# Side-chain changes in a minibinder against the ferric uptake regulation protein

The target was a bacterial ferric uptake regulation protein.

Target sequence: MDKGKTFSSFLEKKSLKKTHGRDLIVKAAASIKGHFDAEQLLDTVKKSDSKVSRASVYRTIPLLVKAEIVEESIQKDGRRIYEFSRGNGHHDHMICVKCGAILEFHDNVIEKHQELIAKKYNFEMTGHRMEIKGICSRCRK

Starting minibinder: QEREELNRELQELVEELSELVMRAVEEGDEEAQELFADFDEDEFFRQPAPSLEEKRRFRERLERHLAEAREVMARSRRRRRRRR

Every structure and outcome here was predicted by computer, and none was measured in a laboratory.

## M22A

M22A was expected to help relative to the starting design, and this variant became the reference. Methionine in the binder's first helix had rested against target R54 and Y58, whereas alanine kept only Y58. The contacts alone did not explain the gain, though a long, flexible side chain may have been more than the site needed.

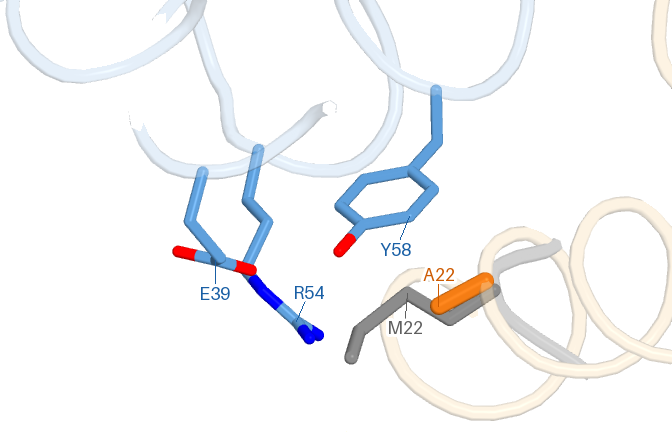
M22A beside target E39, R54 and Y58, with the old side chain gray, the new one orange and target residues blue. Here and below, any dashes link polar atoms that lie close in one sampled model; some don't hold up in repeat predictions, and the text doesn't count them.

## F36Y and D42S

Together, F36Y and D42S were expected to hurt badly, so neither was kept. In the second helix, tyrosine preserved the backbone hydrogen bond to target R59 and added packing there. In the third, aspartate had nestled against target V52 and S53 and hydrogen-bonded to S53, but serine made no lasting contact. Binder R46 also lost its salt bridge to target D49. A loosened third helix was a plausible cause, although the tyrosine could have contributed.

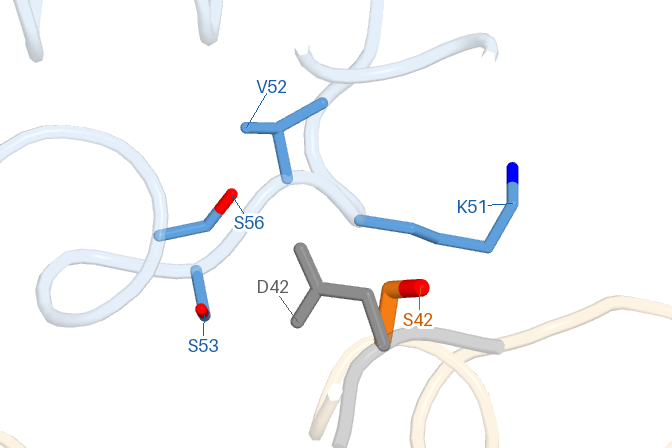
D42S with target K51, V52, S53 and S56.

## V21I and R46W

The variant carrying V21I and R46W was expected to hurt considerably and was dropped. Isoleucine in the first helix added target A55 to valine's partners, Y58 and R59. Tryptophan in the third spread over target H20, G21, D49, K51 and V52 but gave up the salt bridge to D49, while binder E43 paired with target K17. The broader contact may have been a poor exchange for a charge pair, or isoleucine may have fitted less well.

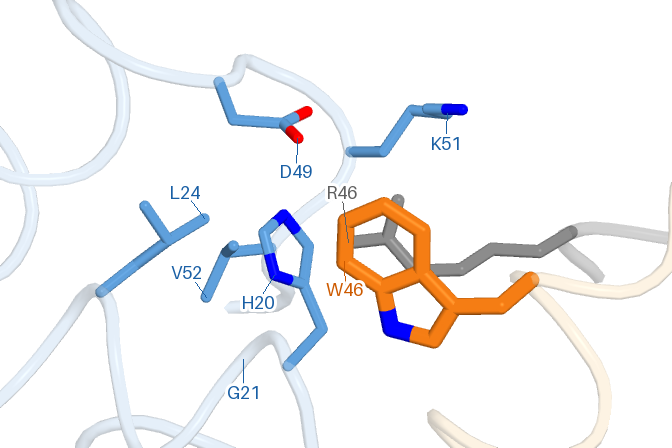
R46W among target H20, G21, D49, K51 and V52.

## F39E and D42V

F39E with D42V was expected to hurt severely, and the reference stood. Loop residue F39 had made a backbone hydrogen bond to target R59, and D42 had bonded to target S53, which a valine side chain cannot do. The variant could not be placed reliably on the target, so its contacts were unknown.

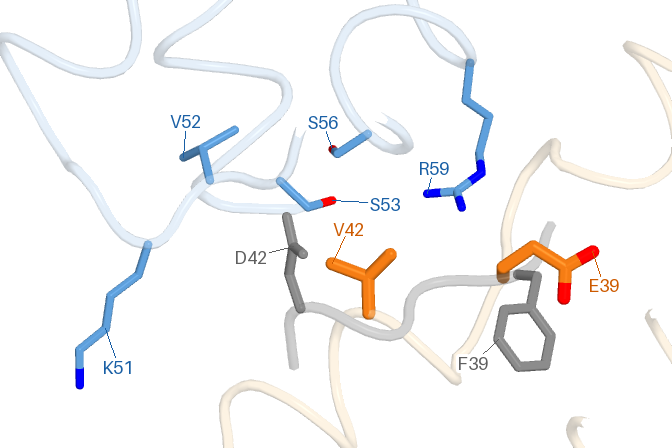
F39E and D42V laid onto the earlier design's pose, near target V52, S53, S56 and R59.

## S18G

S18G was expected to make little difference and was not adopted. Serine and glycine at this first-helix position both merely grazed target R54 and A55, suggesting that the hydroxyl did little. Elsewhere, binder V21 gained packing with target A55 and binder E41 with target S53, while binder D38 left target L16.

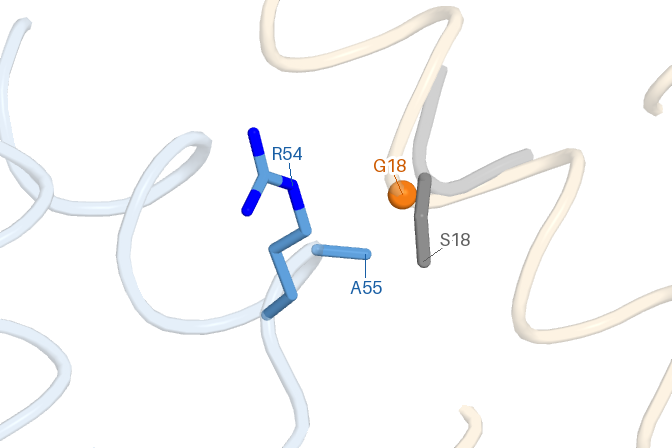
S18G next to target R54 and A55.

## E26N and D42Q

Combining E26N and D42Q was expected to hurt, and both were discarded. Position 26, in the first helix, bonded to target R80 through its backbone, which asparagine could do equally well. Glutamine at 42 lost the contacts with target V52 and S53 and only brushed K51, and binder R46 again parted from target D49. Each change also removed a negative charge near a basic target surface, which may have mattered.

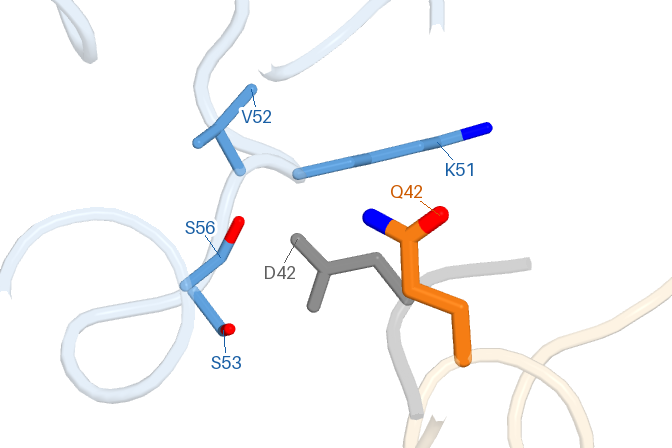
D42Q with target K51, V52, S53 and S56.

## F36S

On its own, F36S was expected to hurt, leaving the reference in place. The backbone hydrogen bond to target R59 survived. Binder A37 lost its packing with target L16, although binder E41 and E43 gained contacts with target S53 and K17. The phenyl ring may have supported the binder's own structure, a role that target contacts would not reveal.

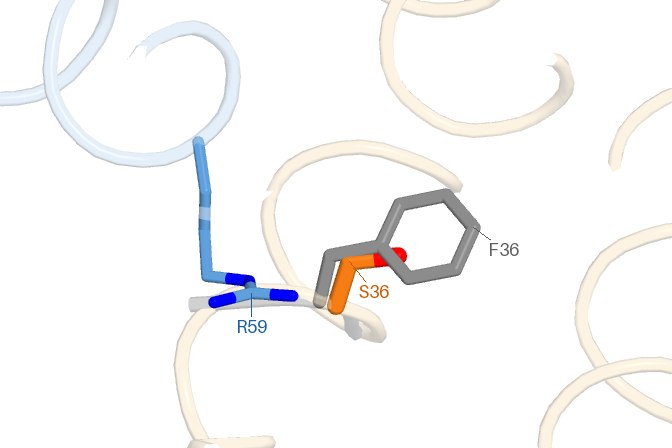
F36S beside target R59.

## G28E

G28E was expected to hurt and was set aside. Glycine, in the loop after the first helix, had scarcely reached target R80, and glutamate formed a salt bridge with it. Binder S18, E41 and R46 gained packing too, but binder V25 came away from target Y58. Glycine allows backbone angles that other residues resist, so replacing it may have strained the loop.

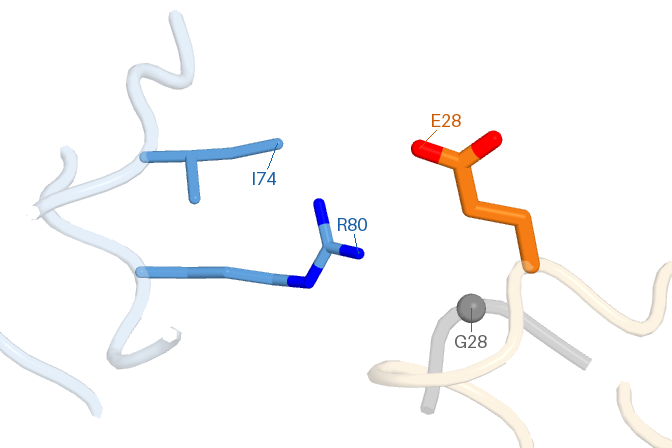
G28E near target I74 and R80.

## V21A

The single change V21A was expected to hurt, so valine stayed. It had packed against target Y58 and R59, whereas alanine only skimmed A55 and Y58. Binder S18 and F36 picked up contacts, but binder D42 lost part of its hold on target S53. Alanine was probably too small to fill the site.

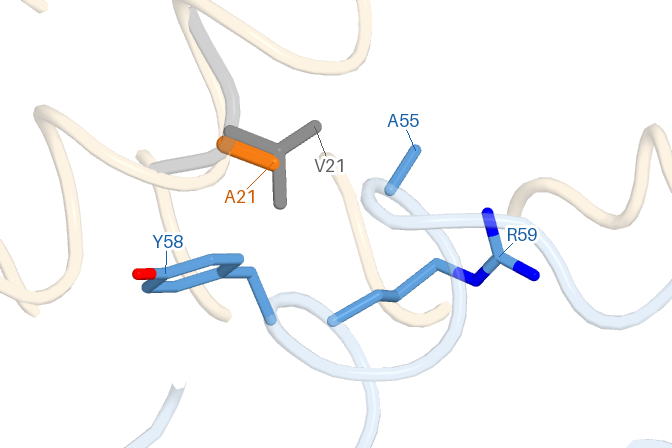
V21A facing target A55, Y58 and R59.

## V21T and F36Y

Paired, V21T and F36Y were expected to hurt greatly and were not retained. Threonine lay against target A55, Y58 and R59, and tyrosine kept the backbone bond to R59 while adding packing. Binder D42 stopped packing against target S53. Each change added a hydroxyl to a nonpolar side chain, and burying either without a partner could have been costly.

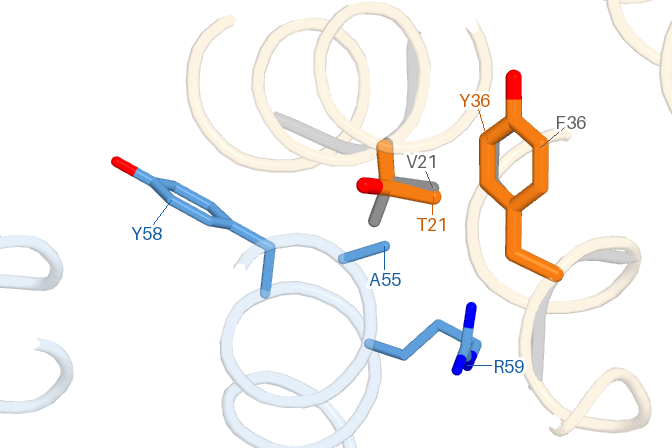
V21T and F36Y with target A55, Y58 and R59.

## S18G and A37L

S18G together with A37L was expected to help, and this variant became the reference. Alanine in the second helix had touched target L16 and made a backbone hydrogen bond to target R22. Leucine gave up that bond but reached L16, R59 and L63. Glycine still just grazed target R54 and A55. Since S18G alone had been neutral, with the same shifts elsewhere, the gain probably came from leucine covering this largely hydrophobic patch.

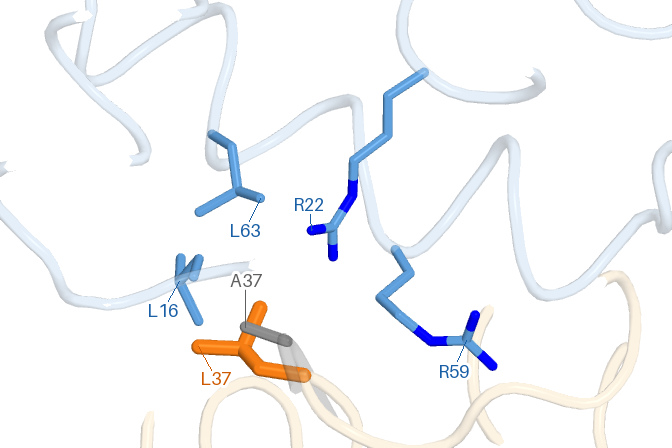
A37L among target L16, R22, R59 and L63.

## L37I and D42N

Introducing L37I and D42N was expected to hurt, and the reference was unchanged. Isoleucine kept target L16 and L63 and restored the backbone bond to R22, but no longer packed against R59. Asparagine retained a hydrogen bond to target S53 while losing aspartate's packing and its bonds to S56 and the S53 backbone. Either the altered branching or the lost charge could have been responsible.

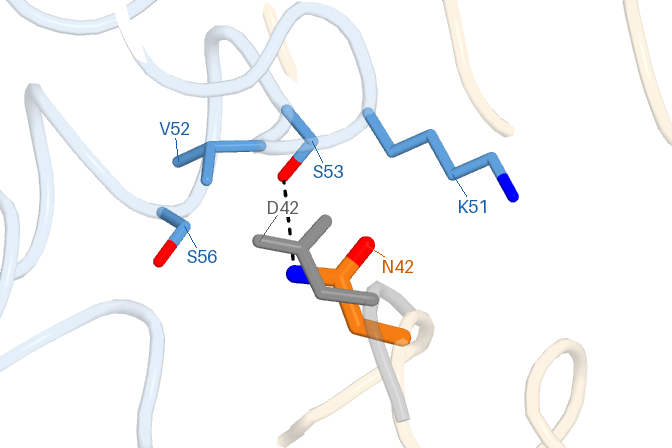
D42N with target K51, V52, S53 and S56.

## F36L and E41D

F36L and E41D were jointly expected to hurt a great deal and were rejected. F36 had bonded through its backbone to target R59. In the third helix, E41 had formed a salt bridge with R59 while packing against and hydrogen-bonding to target S53. No trustworthy arrangement emerged for the variant, so a missing ring and a shortened acid both remained possible causes.

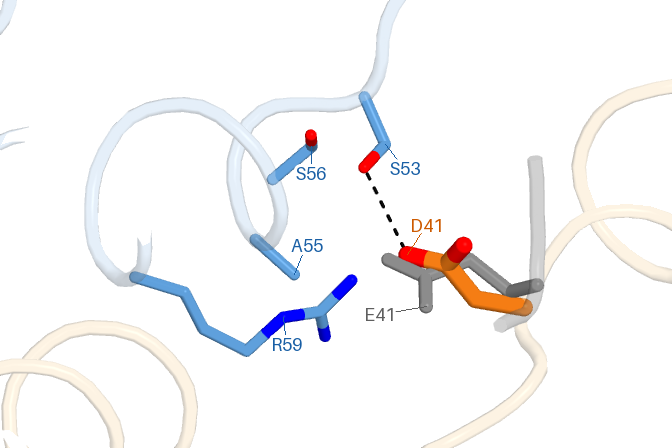
E41D near target S53, A55, S56 and R59.

## V21I and V25L

With V21I and V25L, the variant was expected to hurt markedly, and both valines stayed. Isoleucine met the same target residues as before, A55, Y58 and R59. Leucine added target I61 to Y58 and P62 and kept the backbone bond to R80, but binder E41 lost its packing with target S53. The extra bulk may have crowded a snug stretch of the first helix.

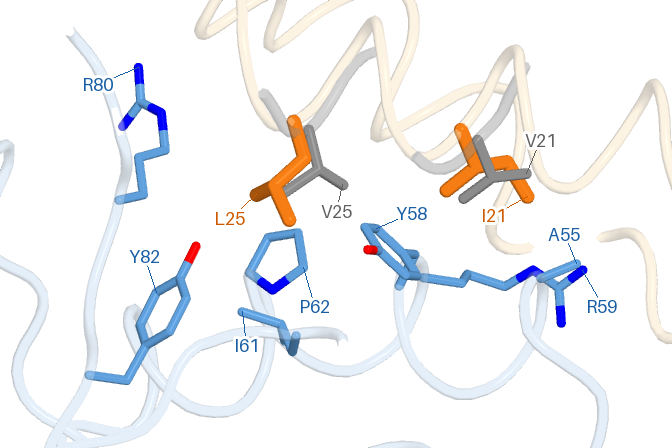
V21I and V25L against target A55, Y58, R59, I61 and P62.

## L17V

L17V alone was expected to hurt sharply and went no further. Leucine in the first helix had packed against target A55, while valine made only glancing contact with A55 and R59. The salt bridge from binder R46 to target D49 also disappeared. Valine's shorter reach and weaker preference for helices may both have counted.

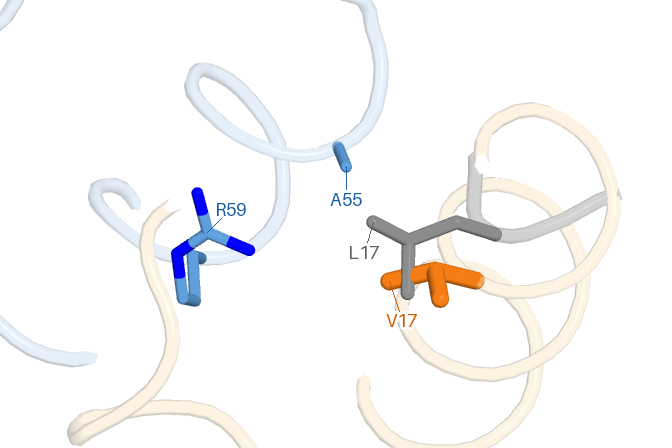
L17V beside target A55 and R59.

## E19D and V21E

The combination of E19D and V21E was expected to hurt and was abandoned. Position 19, in the first helix, went from no stable contact to a salt bridge with target R54. Glutamate at 21 formed another with target R59 but lost Y58. Binder G18, D40 and E41 also gained contacts. These additions may not have repaid the cost of putting a charge where valine had met an aromatic ring.

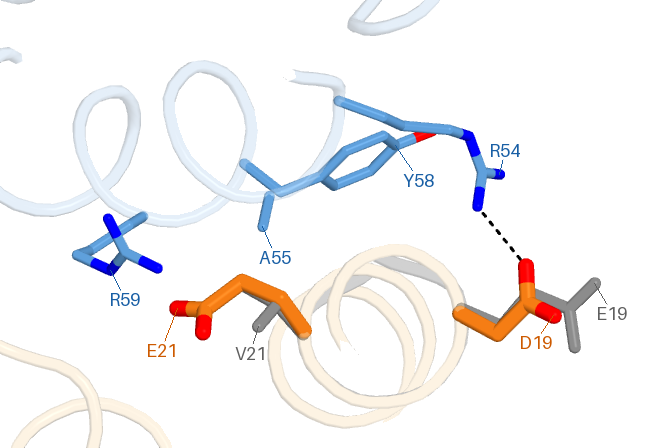
E19D and V21E with target R54, A55, Y58 and R59.

## D42E and F45L

D42E with F45L was expected to help, making this variant the reference. Glutamate surrendered aspartate's contacts with target V52, S53 and S56, and only lightly touched T19, G21 and S56. Also in the third helix, leucine brushed target K51 and S53, where phenylalanine had made no persistent contact. Binder R46 gained packing with target K51, while binder F39 lost its backbone bond to target R59. These contacts did not explain the gain, and neither change was tested alone. Among the replacements at 42, only glutamate kept the negative charge, which may have mattered more than particular hydrogen bonds.

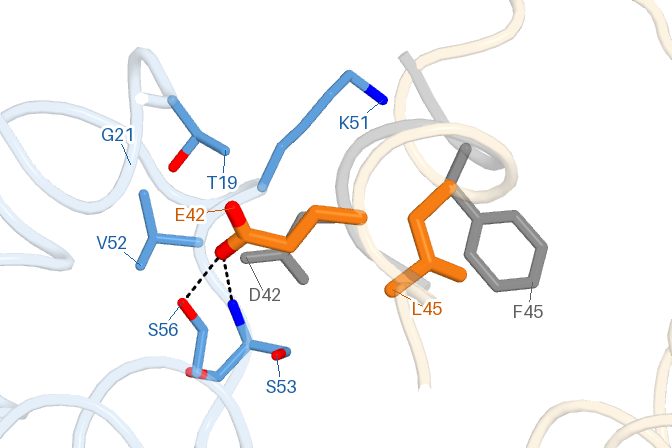
D42E and F45L near target T19, G21, K51, S53 and S56.

## The resulting design

The last reference was the best overall. It carried S18G, M22A, A37L, D42E and F45L, had a confidently modelled interface, and was predicted to be far better than the starting design.

Final sequence: QEREELNRELQELVEELGELVARAVEEGDEEAQELFLDFDEEEFLRQPAPSLEEKRRFRERLERHLAEAREVMARSRRRRRRRR

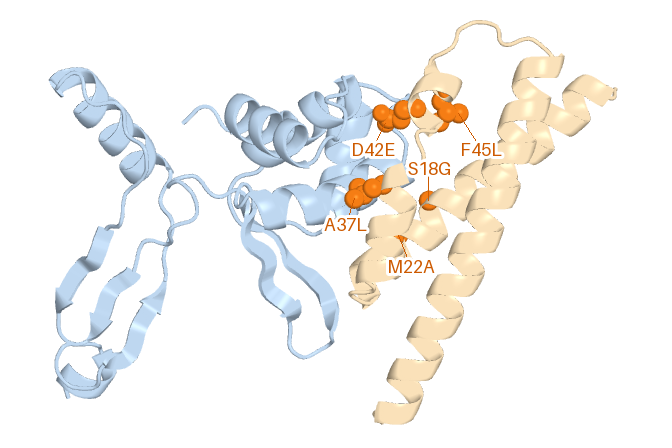
The final complex, with the target pale blue, the binder pale orange and side chains that differ from the start as orange spheres.

## What the predictions favor against this target

The predictions favored closely fitted nonpolar side chains along the target helix bearing A55, Y58, R59, P62 and L63. On the binder, these were leucine at 17, valines at 21 and 25, a small alanine at 22 and leucine at 37. Phenylalanine at 36 and glycine at 28 were also preferred, possibly for structural reasons.

Polar contacts surrounded this core. Binder E41 engaged target S53 and R59, and binder E34, D40 and R46 paired with target K66, K17 and D49, respectively. The backbone of binder V25 and E26 bonded to target R80. An acid at binder position 42 appeared desirable, although that position was only ever changed alongside another.

The predictions argued against shrinking binder residues 17, 21 or 36. Less certainly, because the evidence came from paired changes, they disfavored extra bulk at 21 and 25, polarity at 21, a shorter acid at 41 and loss of the arginine at 46. Added contacts were an unreliable guide, since even new salt bridges appeared in variants expected to hurt.